The target is an EthD domain-containing protein from Actinomycetes.

Target sequence: MSEPNSAKPGVFLVRAEVRDDLRDDFDHWYETDHLPLVIKTLGATSGRRYWSVTNPGVHFAEYEFDDLDSLVEVVGSPRLQPLLDEFDSRWPDGVVRTREILEAAGAGR

Starting antibody Fv, numbered sequentially along each chain: VH: QVQLQESGPGLVAPSQSLSITCTVSGFSLTNYDVNWVRQPPGKGLEWLGMIDTDGGAAYNSALKSRLSISKDNSKSQVFLKMNSLHTDDTARYYCARQKKRLFDYWGQGTTLTVSS VL: DIVLTQSPASLSASVGETVTITCRASGNLSSYLAWYQQKQGKSPQLLVYSASNLADGVPSRFSGSGSGTQYSLKINSLQPEDFGSYYCQHYLMMPPTFGGGTKLEIK

All structures and binding changes here are computed predictions, not measurements.

Q: What happens on changing light-chain tyrosine 32 to arginine, tyrosine 91 to arginine and leucine 92 to glutamine? These sit in CDR-L1 and CDR-L3, with unknown contacts because the starting design cannot be placed reliably on the target.

A: Predicted affinity decreases. The mutant cannot be placed either, so no contact explains the loss.

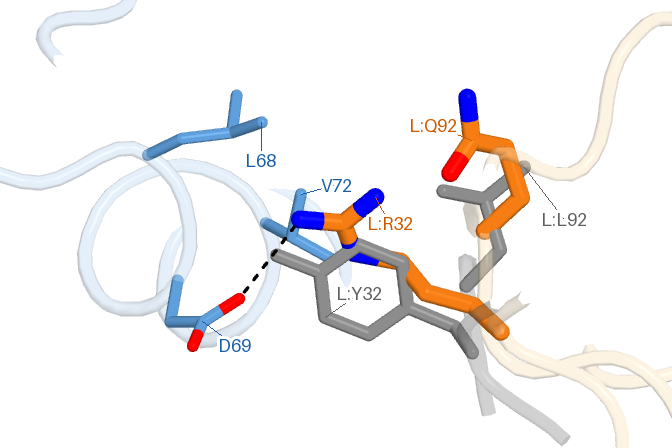
Light-chain edits to Arg32 and Gln92 near target Leu68, Asp69 and Val72, with old side chains gray, new ones orange and target residues blue. Throughout, dashed lines are the polar contacts of just the one model drawn; only those that persist from model to model count as bonds in the text.

Q: What about heavy-chain arginine 101 to lysine in CDR-H3, with light-chain tyrosine 32 to aspartate and leucine 92 to valine?

A: The predicted effect is neutral, and the binding geometry stays uncertain.

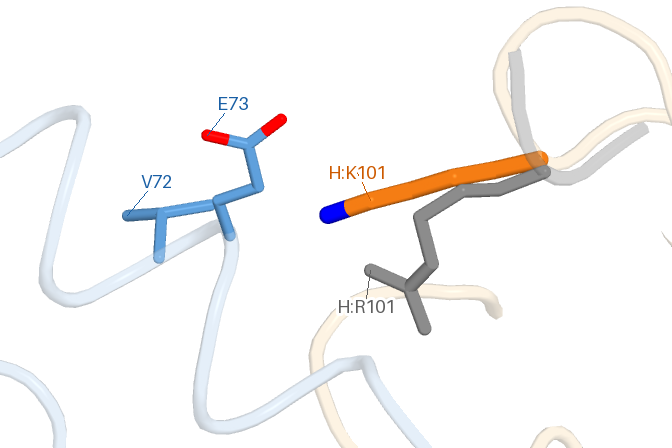
The heavy-chain edit to Lys101 near target Val72 and Glu73, with the old binder overlaid on the new pose.

Q: How does heavy-chain arginine 101 to threonine fare alongside light-chain tyrosine 32 to lysine and tyrosine 91 to isoleucine?

A: It underperforms in silico, with no dependable structure to say why.

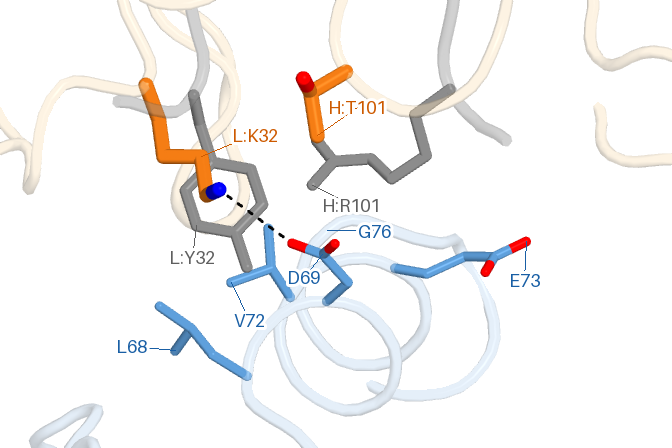
Edits to light-chain Lys32 and heavy-chain Thr101 near target Asp69, Val72 and Glu73.

Q: And light-chain serine 30 to tyrosine, tyrosine 32 to leucine and tyrosine 91 to proline?

A: The calculation disfavors this mutant, whose placement is also unresolved.

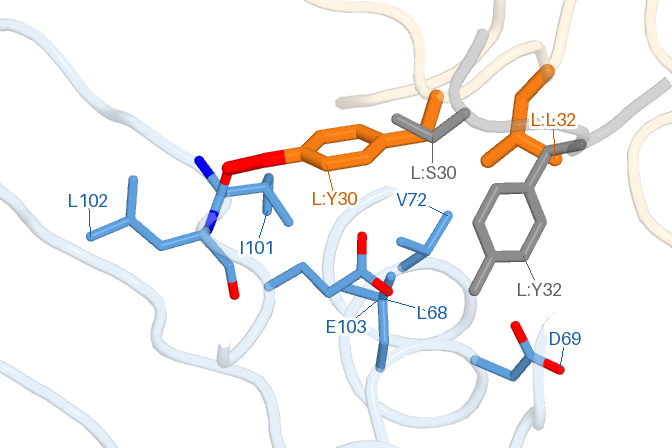
Light-chain edits to Tyr30 and Leu32 near target Leu68, Val72, Ile101 and Glu103.

Q: What does light-chain asparagine 53 to serine do in CDR-L2?

A: Predicted affinity is about the same, and no clear binding mode emerges. The starting design remains the running best.

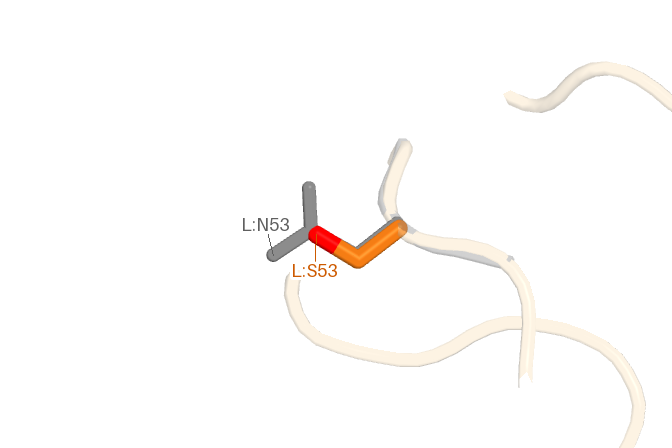
The light-chain edit to Ser53, with the old binder overlaid on the new pose and no target residue close enough to draw.

Q: What follows from changing heavy-chain alanine 58 to leucine in CDR-H2?

A: This mutant outperforms the start in silico and becomes the running best. The antibody now has a credible placement, with Leu58 resting against target Ser77 and Pro78. Leucine reaches farther than alanine, and probably provides an anchor by covering the nonpolar proline ring.

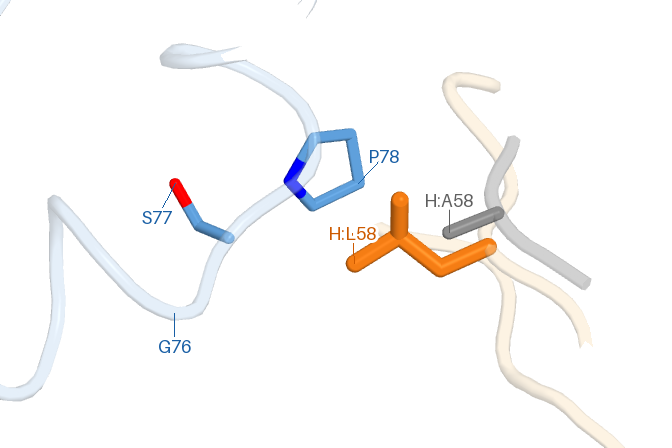
The heavy-chain edit to Leu58 beside target Gly76, Ser77 and Pro78.

Q: What if heavy-chain glycine 56 to aspartate is combined with light-chain serine 30 to lysine and methionine 94 to isoleucine? Gly56 grazes target Pro78, Ser30 just reaches target Glu103, and Met94 lies against target Gly76.

A: Predicted affinity increases greatly, and all three edits carry forward. Heavy-chain Asp56 presses against target Pro78, while light-chain Ile94 keeps the contact with target Gly76. Light-chain Lys30 lies along target Leu68 and forms a salt bridge with Glu103, a pairing that suits its hydrocarbon stem and positive tip.

The antibody also shifts. Heavy-chain Leu58 adds target Gly76 and Gln81, and heavy-chain Tyr59 gains a backbone hydrogen bond to Gln81. Packing is lost between heavy-chain Arg101 and target Glu73, and between light-chain Tyr32 and target Asp69. The salt bridge and closer CDR-H2 fit plausibly help, but no single edit can take the credit.

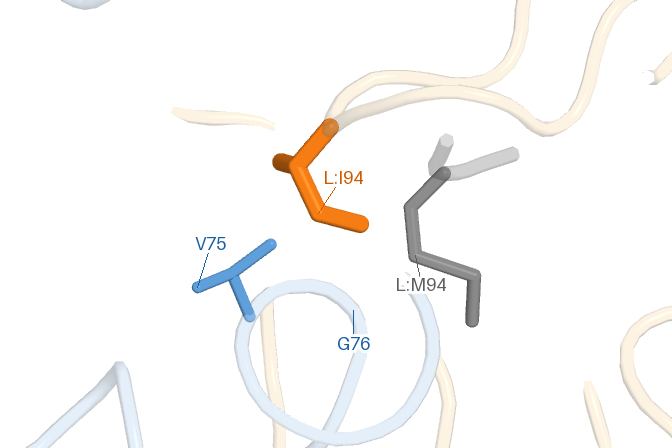
The light-chain edit to Ile94 beside target Val75 and Gly76.

Q: Heavy-chain Leu58 now covers target Gly76, Ser77, Pro78 and Gln81. What does leucine 58 to serine do?

A: The predicted effect is strongly negative, and the complex loses its well-defined arrangement. Small, polar serine presumably cannot cover this patch, which fits alanine also trailing leucine.

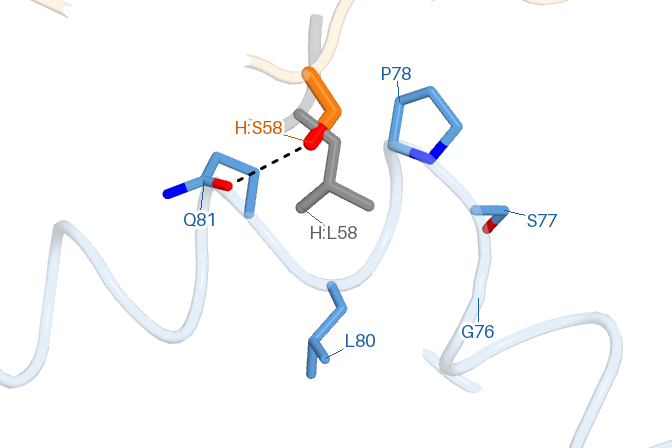
The heavy-chain edit to Ser58 near target Gly76, Ser77, Pro78 and Gln81.

Q: How about heavy-chain aspartate 52 to glutamate and leucine 58 to valine, plus light-chain tyrosine 32 to tryptophan? Asp52 and Leu58 share target Pro78, while Tyr32 meets target Leu68 and Val72 and hydrogen bonds to Asp69.

A: The mutant is heavily disfavored by the calculation and has no trustworthy placement. Valine may be too short to replace leucine, though either accompanying edit could contribute.

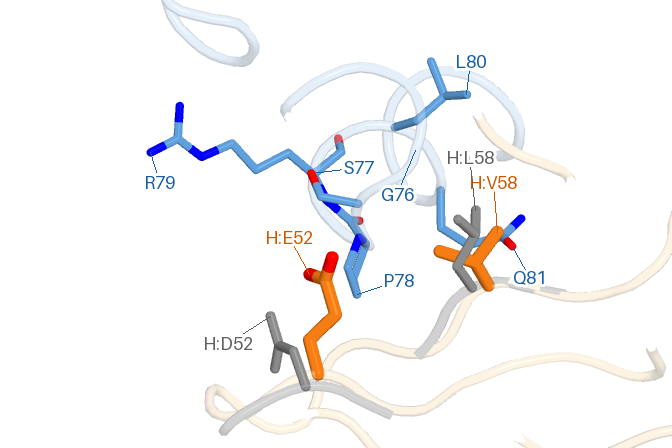
Heavy-chain edits to Glu52 and Val58 near target Ser77, Pro78 and Gln81, with the mutant overlaid on the earlier pose.

Q: What comes of heavy-chain aspartate 56 to glycine and glutamine 98 to leucine, with light-chain leucine 92 to isoleucine? Asp56 contacts target Pro78, Gln98 has no consistent target partner, and Leu92 leans on target Ile101.

A: Predicted affinity decreases. Heavy-chain Gly56 only skims target Pro78, heavy-chain Leu98 finds no partner, and light-chain Ile92 merely brushes target Val72 and Ile101. Looser packing at either patch is a plausible cause.

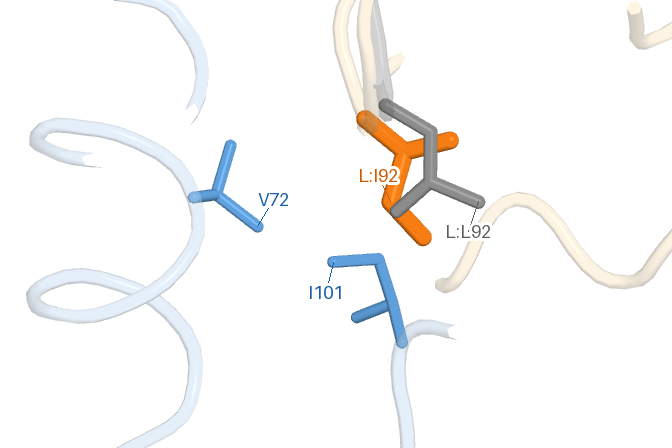
The light-chain edit to Ile92 near target Val72 and Ile101.

Q: Light-chain Ser31 makes no lasting contact with the target. What is the effect of serine 31 to lysine?

A: The calculation is essentially indifferent, and the edit is not kept. Lys31 does not engage the target either, which probably explains the tie.

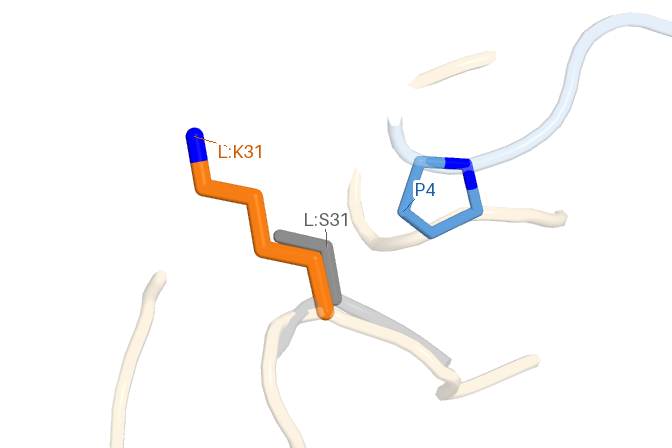
The light-chain edit to Lys31, shown with target Pro4.

Q: What about heavy-chain aspartate 56 to valine and alanine 57 to glutamine, with light-chain tyrosine 32 to lysine? Asp56 sits on target Pro78, Ala57 lightly touches Pro78 and Gln81, and Tyr32 engages target Leu68, Asp69 and Val72.

A: This mutant underperforms by a wide margin in silico, and its position becomes uncertain. Losing the aromatic ring against the target helix may matter, as may disturbing CDR-H2, but the effects cannot be separated.

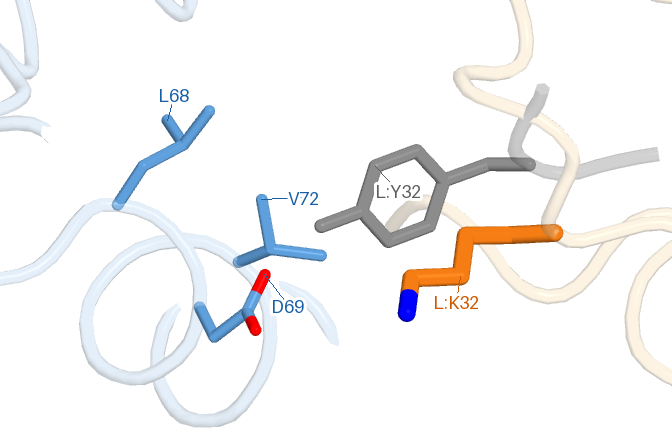
The light-chain edit to Lys32 near target Leu68, Asp69 and Val72.

Q: Heavy-chain Tyr59 meets target Gln81 through both packing and a backbone hydrogen bond. How does tyrosine 59 to threonine fare?

A: The predicted effect is negative. Thr59 keeps the hydrogen bond, but both it and heavy-chain Lys64 lack packing against Gln81. The ring apparently supplies a surface that the smaller threonine cannot.

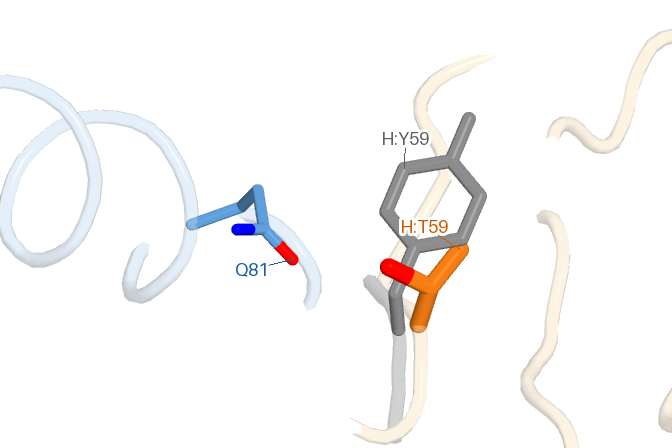
The heavy-chain edit to Thr59 beside target Gln81.

Q: What happens with heavy-chain phenylalanine 103 to tyrosine in CDR-H3, plus light-chain serine 31 to lysine and leucine 92 to isoleucine? Of the old residues, only Leu92 has a steady partner, target Ile101.

A: The calculation favors this mutant, making it the running best. Heavy-chain Tyr103 and light-chain Lys31 form no persistent target contacts, and light-chain Ile92 only grazes target Val72 and Ile101. The contacts do not explain the gain. Lys31 is neutral alone and Ile92 also appears in a disfavored mutant, but Tyr103 is untested alone, so the credit stays with the combination.

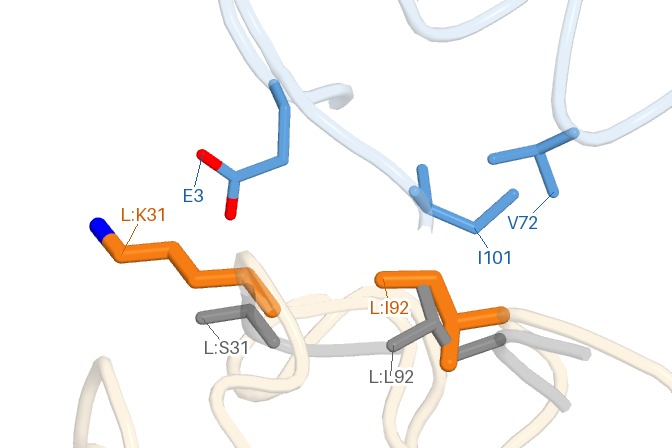
Light-chain edits to Lys31 and Ile92, shown with target Glu3, Val72 and Ile101.

Q: What results from heavy-chain asparagine 31 to aspartate in CDR-H1, with light-chain tyrosine 32 to tryptophan and tyrosine 91 to serine? Asn31 has no regular target contact, Tyr32 meets target Leu68, Asp69 and Val72, and Tyr91 brushes Val72.

A: Predicted affinity holds about level, so the running best stands. Light-chain Trp32 lies against target Asp69, Val72 and Glu73, giving up the Leu68 contact and the hydrogen bond. Light-chain Ile92 settles onto Val72, light-chain Ser91 only skims it, and heavy-chain Asp31 stays unengaged. The gains and losses may cancel.

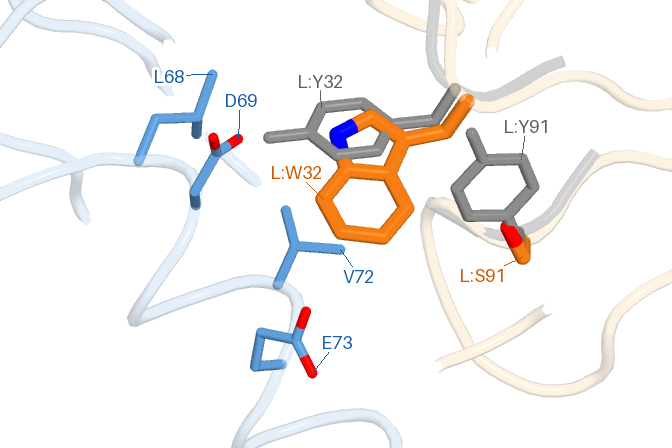
Light-chain edits to Trp32 and Ser91 near target Leu68, Asp69, Val72 and Glu73.

The overall best design carries heavy-chain Asp56, Leu58 and Tyr103 with light-chain Lys30, Lys31, Ile92 and Ile94. It far outperforms the start in silico, although its modelled interface is only moderately confident.

Final sequence: VH: QVQLQESGPGLVAPSQSLSITCTVSGFSLTNYDVNWVRQPPGKGLEWLGMIDTDGDALYNSALKSRLSISKDNSKSQVFLKMNSLHTDDTARYYCARQKKRLYDYWGQGTTLTVSS VL: DIVLTQSPASLSASVGETVTITCRASGNLKKYLAWYQQKQGKSPQLLVYSASNLADGVPSRFSGSGSGTQYSLKINSLQPEDFGSYYCQHYIMIPPTFGGGTKLEIK

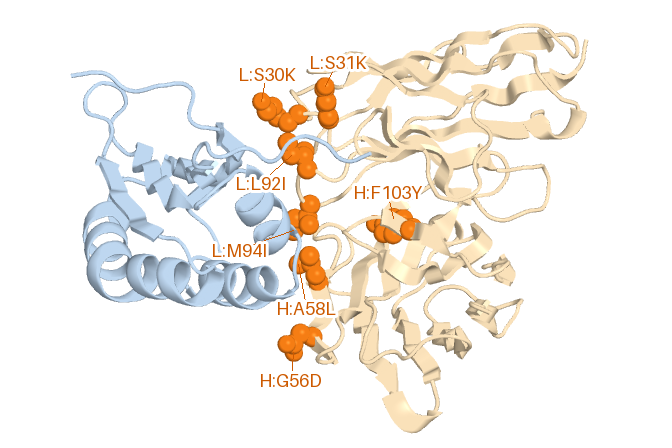
The whole final complex, with the target pale blue, the binder pale orange and side chains that differ from the start as orange spheres.

The predictions favor a binder that covers the target from Gly76 to Gln81. The clearest preferences are a sizeable nonpolar side chain, leucine, at heavy-chain 58 and the tyrosine ring at heavy-chain 59. Around them, heavy-chain Met50, Asp52 and Asp56 gather on target Pro78, heavy-chain Lys64 forms a salt bridge with target Asp85, and nonpolar light-chain Ile94 meets target Gly76 and Leu80.

On the neighboring surface, the favored design pairs light-chain Lys30 with target Glu103 and sets light-chain Tyr32 against the target helix bearing Leu68, Asp69 and Val72. Heavy-chain Arg101 also reaches Val72, and light-chain Met93 covers target Arg99 and Ile101. A long, positive side chain at light-chain 30 and an aromatic one at 32 look suitable, though that evidence comes from combined edits.

The calculations argue against shrinking heavy-chain 58 or 59 and, less firmly, against glycine or valine at heavy-chain 56 or a positive charge at light-chain 32.